The target is a PadR family transcriptional regulator from Cytophagales, or possibly one domain of it.

Target sequence: MTTKGNYLGEFEELVLVSVAALMDEAYGVSIMNYIATEAGRDVNISAVHEVLKRLQRKGYLKSRMGGATQERGGRRKRYFNLTVSGRKNLEEAIRTKLQLYKQVPNFSLKLT

Starting minibinder sequence: SEAEELMEFYEQVDEAWDLVYDAMEEKGVDVSLPVQLKGGIYYMRLVSSKGEEFTASAESFDEFMEKLKEILESLQ

Co-folded model of the target and the binder:
């Protein structure tokens, strides 16, 4: 039952933005590696999949089986992309955080 | 090396989740115990939309994946 808006947990938001940033290359291991490299967080691969499952159930992600790859004997991987609803929810979450940060006295945020 | 073994395990976990994903979407299957390797044995537990639990377990990843496929084929 959903009685309020679709709030993202902190890790859910991190995974969702990582999928967006990876575009058509987002799969379990690539998402895990992206978060390790770009956010400096070593995350458990099954935790990533649990979040992907939750985000898809919320309608924020869709997935497809991709073509075989040569790296591991041609195993097909499941790729994830944001839905329209997922992108809208992510952008609103970011906007909300930025609006709240604007209210923090004597705080300067640099985005570089 | 230890790093190579860990990455191989991550790819195995990825493959197991990828296999289950259609059943989660199409049949209401859920994962109640994610893939783990304990004492040289792979485990994963699924729960059907009717609440029935199924466990795949084996000492090799290939055998584990075959058992997982058998479970998924048996589901409505």
């Amino acid at each position: 039952m959903t009685t309020k808006g679709n709030y993202l947990g902190e890790f859910e938001e991190l995974v969702l933005v990582s999928v967006a940033a990876l575009m058509d290359e987002a799969y379990g291991v690539s998402i895990m590696n992206y978060i390790a490299t770009e956010a400096g967080r070593d995350v458990n691969i099954s935790a990533v999949h649990e979040v992907l499952k939750r985000l898809q159930r919320k309608g924020y992600l869709k997935s497809r089986m991709g073509g075989a790859t040569q790296e591991r004997g041609g195993r097909r991987k499941r790729y994830f992309n944001l839905t329209v609803s997922g992108r809208k929810n992510l952008e609103e979450a970011i906007r909300t955080k930025l609006q709240l940060y604007k209210q923090v006295p004597n705080f300067s945020l640099k985005l570089t | 090396s230890e790093a190579e073994e860990l990455m191989e395990f991550y790819e195995q976990v990825d493959e197991a989740w990828d296999l289950v994903y259609d059943a989660m979407e199409e049949k209401g299957v859920d994962v109640s115990l994610p893939v783990q390797l304990k004492g040289g044995i792979y485990y994963m537990r699924l729960v059907s939309s009717k609440g029935e639990e199924f466990t795949a377990s084996a000492e090799s990843f290939d055998e584990f994946m075959e058992k997982l496929k058998e479970i998924l084929e048996s589901l409505q």

Nothing here has been tested at the bench: every structure and every change in binding is a model's prediction.

With leucine in place of Asp14 and arginine in place of Tyr21, both in the binder's first helix, predicted affinity falls sharply. In the starting design, Asp14 lies against target Gly28 and Val29, hydrogen-bonds to His49 and forms a salt bridge with Arg75. Tyr21 rests on target Gln56, Arg78 and Phe80, with a hydrogen bond to Gln56. The mutant has no reliable placement on the target. Leucine cannot make the aspartate's polar bonds, and arginine would bring positive charge close to target Arg78, so either mutation could be responsible.

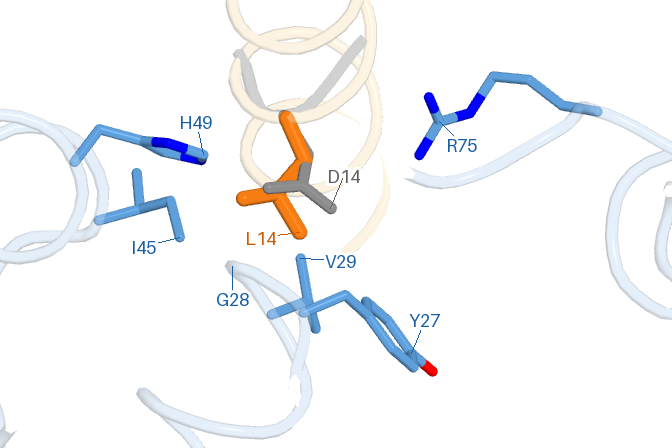
Leucine in place of Asp14, laid onto the earlier design's pose near target Val29, His49 and Arg75, with the old side chain gray, the new one orange and target residues blue. The close-ups each come from a single predicted structure, whose polar contacts are dashed; the text counts only contacts that most of the models share.

Once phenylalanine is in place of Asp14 and asparagine in place of Trp17, affinity is expected to be far lower than in the starting design. Again the binder cannot be docked with confidence. Trp17, a turn along the helix from Asp14, normally covers target His49 and Glu50 and hydrogen-bonds to Ser46. Asparagine offers little of that broad surface, while phenylalanine puts an uncharged ring where a carboxylate meets target His49 and Arg75.

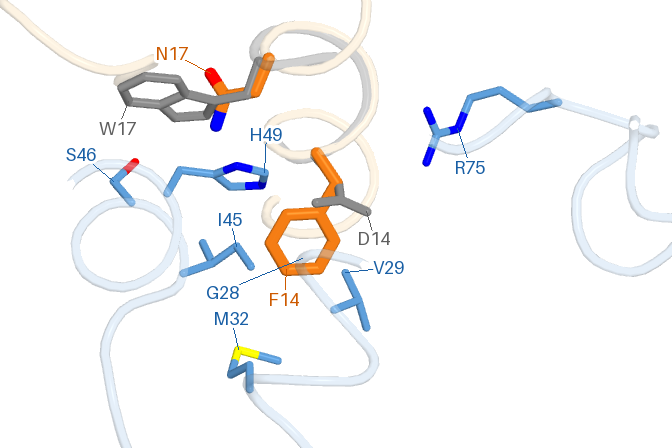
Phenylalanine in place of Asp14 and asparagine in place of Trp17, overlaid on the earlier design's pose beside target Ser46, His49 and Arg75.

With phenylalanine in place of Tyr21 and lysine in place of Leu37, predicted binding improves. Phe21 gives up the hydrogen bond to target Gln56 but still packs against Gln56, Arg78 and Phe80, and also reaches Lys53. An aromatic ring and the carbon stretches of these long side chains plausibly make good neighbors for a nonpolar group. Position 37, in the binder's second strand, has no lasting target contact with either residue, though its share of the gain cannot be separated out. Both mutations are carried forward, and this becomes the best design so far.

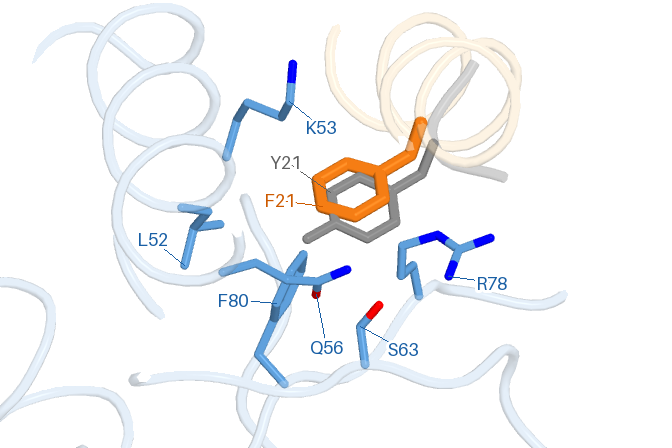
Phenylalanine in place of Tyr21, among target Lys53, Gln56, Arg78 and Phe80.

The mutant with glutamate in place of Asp14 and serine in place of Glu25, set against the best design so far, is predicted to be a much weaker binder. It yields no trustworthy complex. Glu25 only grazes target Lys53, Gln56 and Arg57, whereas Asp14 bonds to target His49, Arg75 and the backbone of Val29. Suspicion therefore falls on position 14, where glutamate keeps the charge but may be too long for that arrangement.

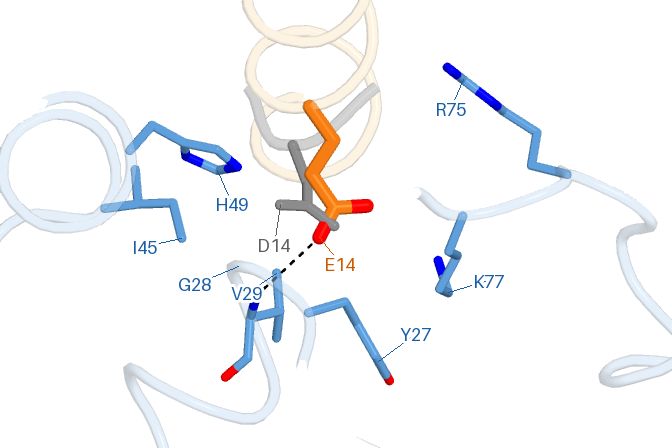
Glutamate in place of Asp14, near target Val29, His49 and Arg75.

Bearing tyrosine in place of both Phe21 and Pro34, the binder is predicted to hold the target with about unchanged strength. The restored Tyr21 now hydrogen-bonds to target His49 and stays against Lys53, Arg78 and Phe80. In a binder loop, Tyr34 only brushes target Ser46, on which the proline rests. Binder Glu25 gains a salt bridge to target Arg78, and Asp30 and Val31 engage target Lys53, but Asp14 loses its bridge to target Arg75 and Trp17 leaves target Ser46. These shifts may cancel, and they caution against calling phenylalanine clearly superior to tyrosine. Neither mutation is kept.

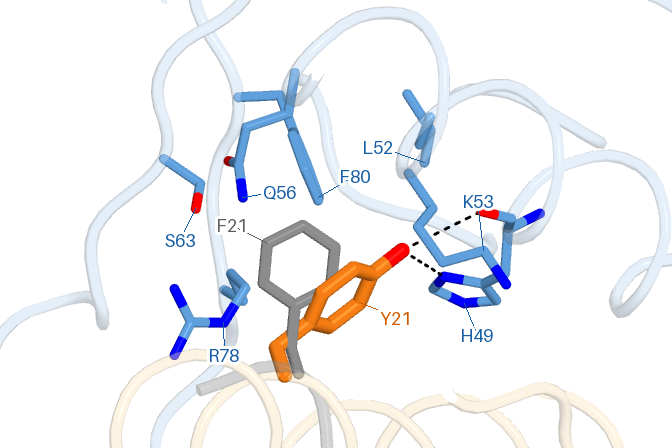
Tyrosine in place of Phe21, beside target His49, Lys53, Arg78 and Phe80.

Tryptophan in place of Glu15, together with glutamate in place of Asp18, probably binds more loosely than the best design so far, according to the prediction. Trp15 still lies against target Arg75 but cannot form the glutamate's salt bridge. Glu18 preserves the aspartate's bonds to target Arg75 and the Arg78 backbone, and adds contact with Lys77. Binder Asp14 also loses its bridge to target Arg75, so weaker charge pairing with this basic loop is a likely explanation.

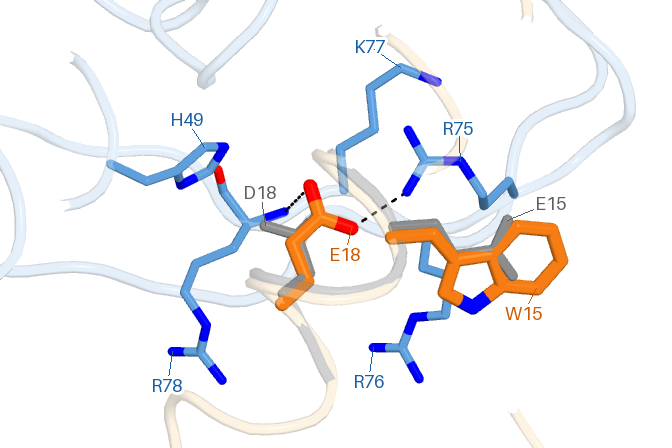
Tryptophan in place of Glu15 and glutamate in place of Asp18, along target Arg75, Lys77 and Arg78.

With arginine in place of Glu11 and leucine in place of Phe21, computed affinity drops steeply. Glu11 pairs with target Arg75 and Lys77, while Arg11 merely skims target Val29 and would be expected to repel both former partners. Leu21 keeps target Lys53, Arg78 and Phe80 but loses Gln56. Binder Asp14 and Asp18 both lose their bridges to target Arg75, so the disturbance extends beyond the mutated positions.

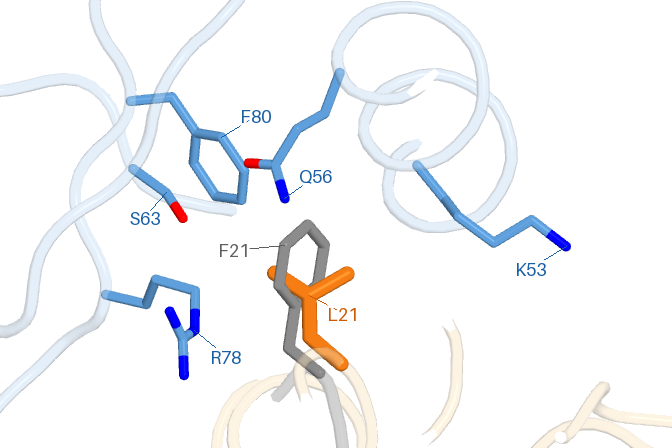
Leucine in place of Phe21, near target Lys53, Gln56, Arg78 and Phe80.

Once asparagine is in place of Trp17 and alanine in place of Asp22, predicted affinity is much lower. No dependable binding position emerges. The mutations remove the large ring that covers target Ser46, His49 and Glu50, and the carboxylate that pairs with target Arg78. Both mutants carrying Asn17 fare this way, which suggests that the tryptophan matters, although each has another damaging possibility alongside it.

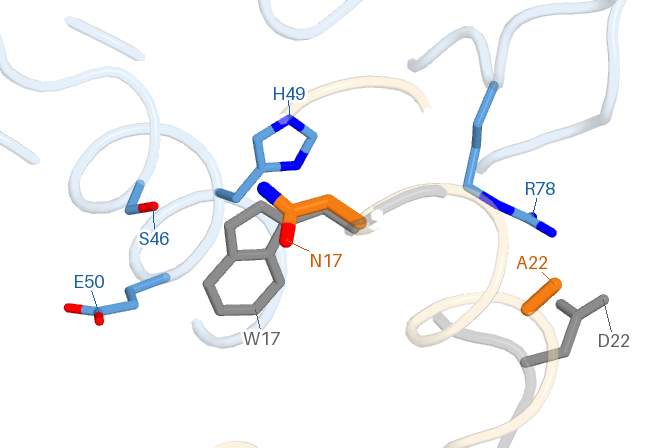
Asparagine in place of Trp17 and alanine in place of Asp22, superimposed on the earlier design's pose near target Ser46, His49, Glu50 and Arg78.

With aspartate in place of Glu15 and glutamine in place of Phe21, modelled binding weakens. Asp15 keeps a salt bridge to target Arg75 but no longer packs against it, and binder Asp14 and Asp18 lose their bridges to that arginine. Gln21 hydrogen-bonds to target Gln56 and touches Arg78, but leaves Lys53 and Phe80. The new hydrogen bond may be poor compensation for the lost nonpolar packing.

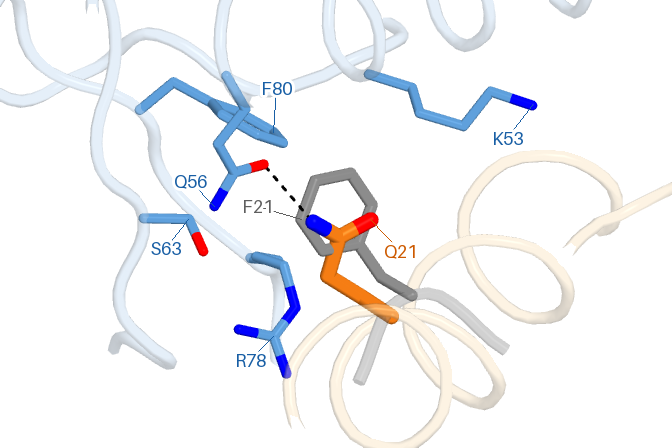
Glutamine in place of Phe21, beside target Gln56, Arg78 and Phe80.

The mutant with methionine in place of Phe21 and leucine in place of Met24 is predicted to be roughly equivalent to the best design so far. Met21 retains target Arg78 and Phe80 while letting go of Lys53 and Gln56. Leu24 packs against target Lys53 as the methionine does, though the backbone hydrogen bond to Arg57 disappears. Position 21 thus seems able to do without a ring, at least in this pairing, perhaps because methionine is flexible enough to fit. Neither mutation is carried forward.

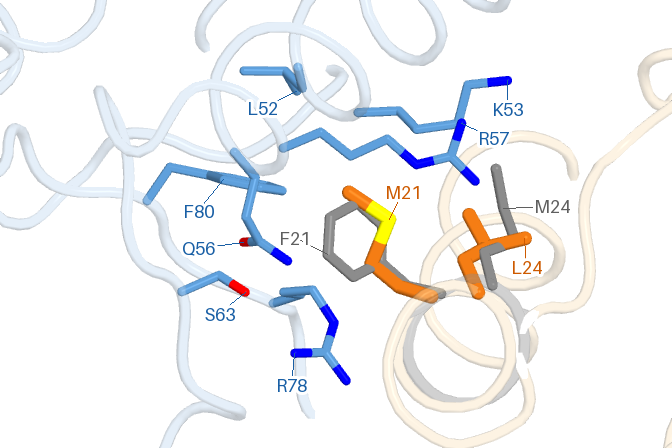
Methionine in place of Phe21 and leucine in place of Met24, near target Lys53, Arg57, Arg78 and Phe80.

Bearing threonine in place of Val13 and glutamate in place of Asp14, the binder is expected to bind far less strongly. Its position on the target is again uncertain. Threonine is about the size of valine but adds a hydroxyl at a nonpolar contact with target Ile45. Glu14 has now accompanied a large loss with different partners, strengthening the inference that this site needs aspartate's short reach as well as its charge.

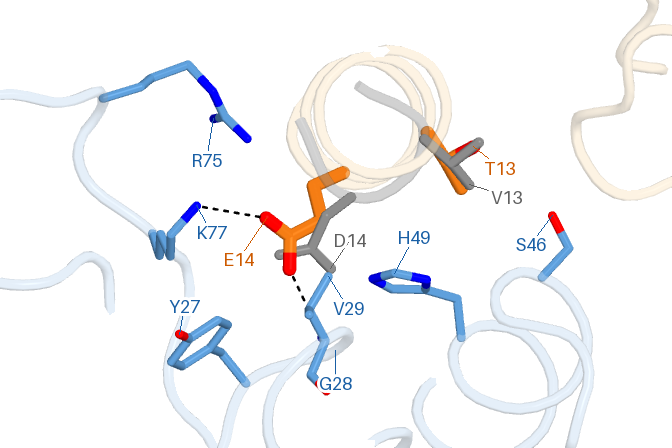
Threonine in place of Val13 and glutamate in place of Asp14, near target Val29, Ser46, His49 and Arg75.

Aspartate in place of Glu15, combined with lysine in place of Met24, is probably looser than the best design so far, going by the prediction. Asp15 stays against target Arg75 but shifts its salt bridge to Lys77. Lys24 hardly meets target Lys53, perhaps because the like charges repel, and the bond to target Arg57 is gone. Binder Asp14 loses its bridge to target Arg75, and Trp17 trades target Ser46 for Leu52. New hydrogen bonds from binder Glu11 and Asp14 to target Tyr27 and the Gly28 backbone apparently do not make up the difference.

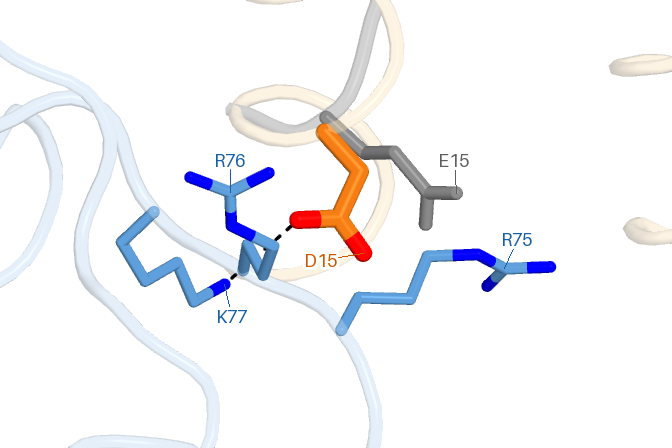
Aspartate in place of Glu15, beside target Arg75, Arg76 and Lys77.

With leucine in place of both Tyr10 and Phe21, predicted affinity falls by a wide margin. Leu10 keeps target Met32 and adds Ile45, which looks harmless. As in the earlier Leu21 mutant, position 21 loses target Gln56, and binder Asp14 and Asp18 lose their bridges to target Arg75. The repetition points to Leu21, whose branched shape may seat the helix differently. Losing Gln56 is not explanation enough, since Met21 loses it too.

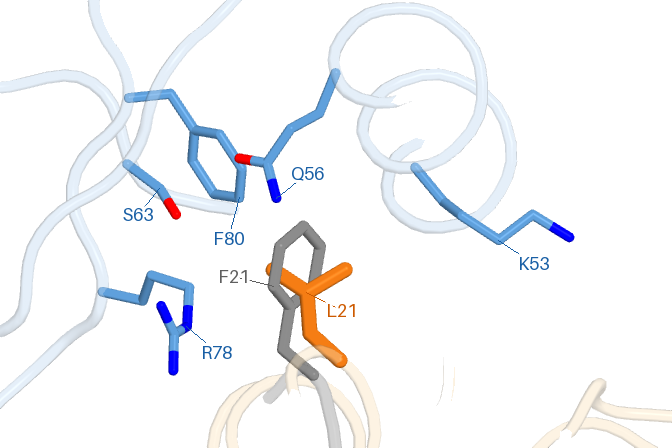
Leucine in place of Phe21, facing target Lys53, Arg78 and Phe80.

Once glutamine is in place of Met7 and asparagine in place of Tyr10, affinity is predicted to be higher. Met7, early in the first helix, only skims target Asn33, and Gln7 has no persistent contact. Asn10 rests on target Met32 as the tyrosine does. Binder Asp14 gains packing against target Arg75 but loses its bond to the Val29 backbone, and Phe21 slips off target Lys53. These contacts do not readily explain the gain, and neither mutation can be credited alone. Both are carried forward into the new best design so far.

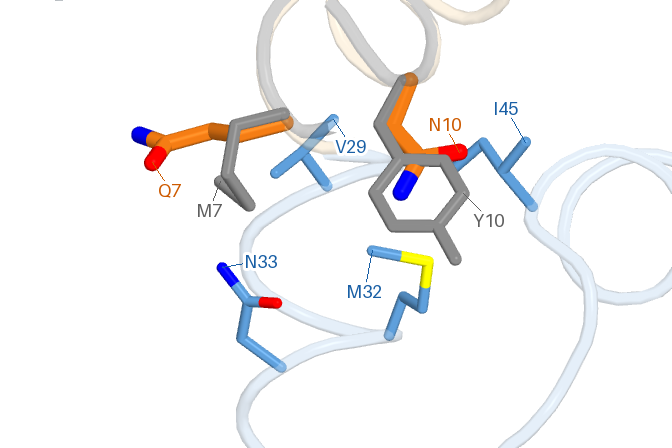
Glutamine in place of Met7 and asparagine in place of Tyr10, near target Met32, Asn33 and Ile45.

With glutamate in place of Ala3 and aspartate in place of Gly39, predicted binding holds steady. Position 3 is near the start of the first helix and position 39 is in a loop, and neither stays in touch with the target before or after. Extra negative charge away from the interface seems to offer little, and the mutations are not kept.

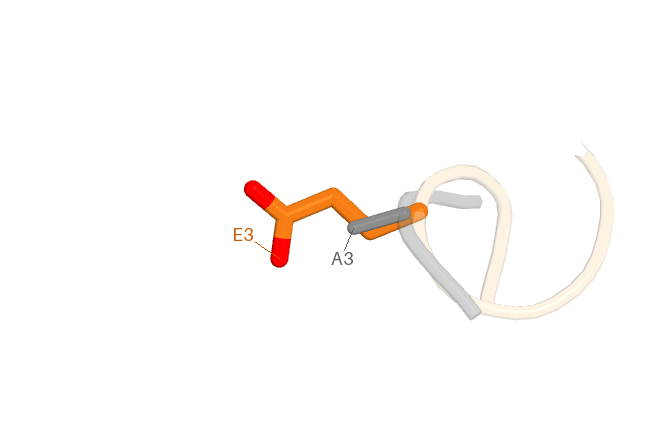
Glutamate in place of Ala3, with no target residue close enough to be drawn.

The mutant with arginine in place of Asp14 and aspartate in place of Glu15, set against the best design so far, is computed to be a far weaker binder. It has no convincing bound position. Arg14 would put a long, positive side chain where aspartate fits against target Gly28 and Val29 and bonds to His49 and Arg75. Asp15 shortens a side chain that leans on target Arg75. Other Asp15 mutants lose less, so the charge reversal is the likelier main cause.

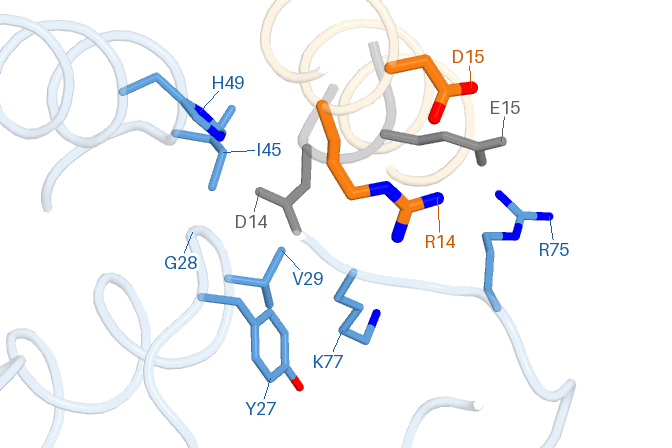
Arginine in place of Asp14 and aspartate in place of Glu15, near target Val29, His49, Arg75 and Lys77.

The best design overall has glutamine in place of Met7, asparagine in place of Tyr10, phenylalanine in place of Tyr21 and lysine in place of Leu37. It is predicted to bind far better than the starting design, with a confidently modelled interface.

Final sequence: SEAEELQEFNEQVDEAWDLVFDAMEEKGVDVSLPVQKKGGIYYMRLVSSKGEEFTASAESFDEFMEKLKEILESLQ

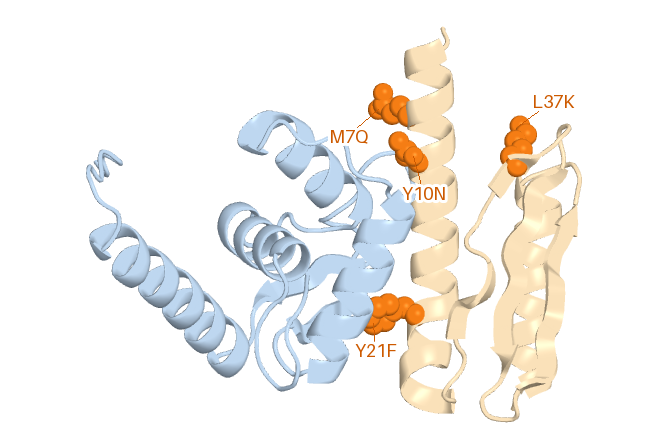
The whole final complex, with the target pale blue, the binder pale orange and the side chains that differ from the start as orange spheres.

The predictions favor a binder whose first helix presents acidic side chains to the target's basic loop and nonpolar ones to the surfaces beside it. Mutations always came in pairs, so each preference is an inference. The firmest is Asp14, against target Gly28, Val29, His49 and Arg75: every mutant with leucine, phenylalanine, glutamate or arginine there loses heavily. Binder Glu11, Glu15, Asp18 and Asp22 are best left to face target Arg75 and Arg78. Trp17 supplies a broad ring over target Ser46, His49 and Glu50, and Val13 a small nonpolar contact with target Ile45.

At binder position 21, against target Arg78 and Phe80, the predictions favor phenylalanine, with tyrosine and methionine as plausible alternatives. Position 24 suits methionine or leucine beside target Lys53, and positions 7 and 10 accept polar amides. The changes to avoid are any replacement of Asp14, a small residue at 17, leucine, glutamine or arginine at 21, aspartate or tryptophan at 15, and positive charge at 11 or 24.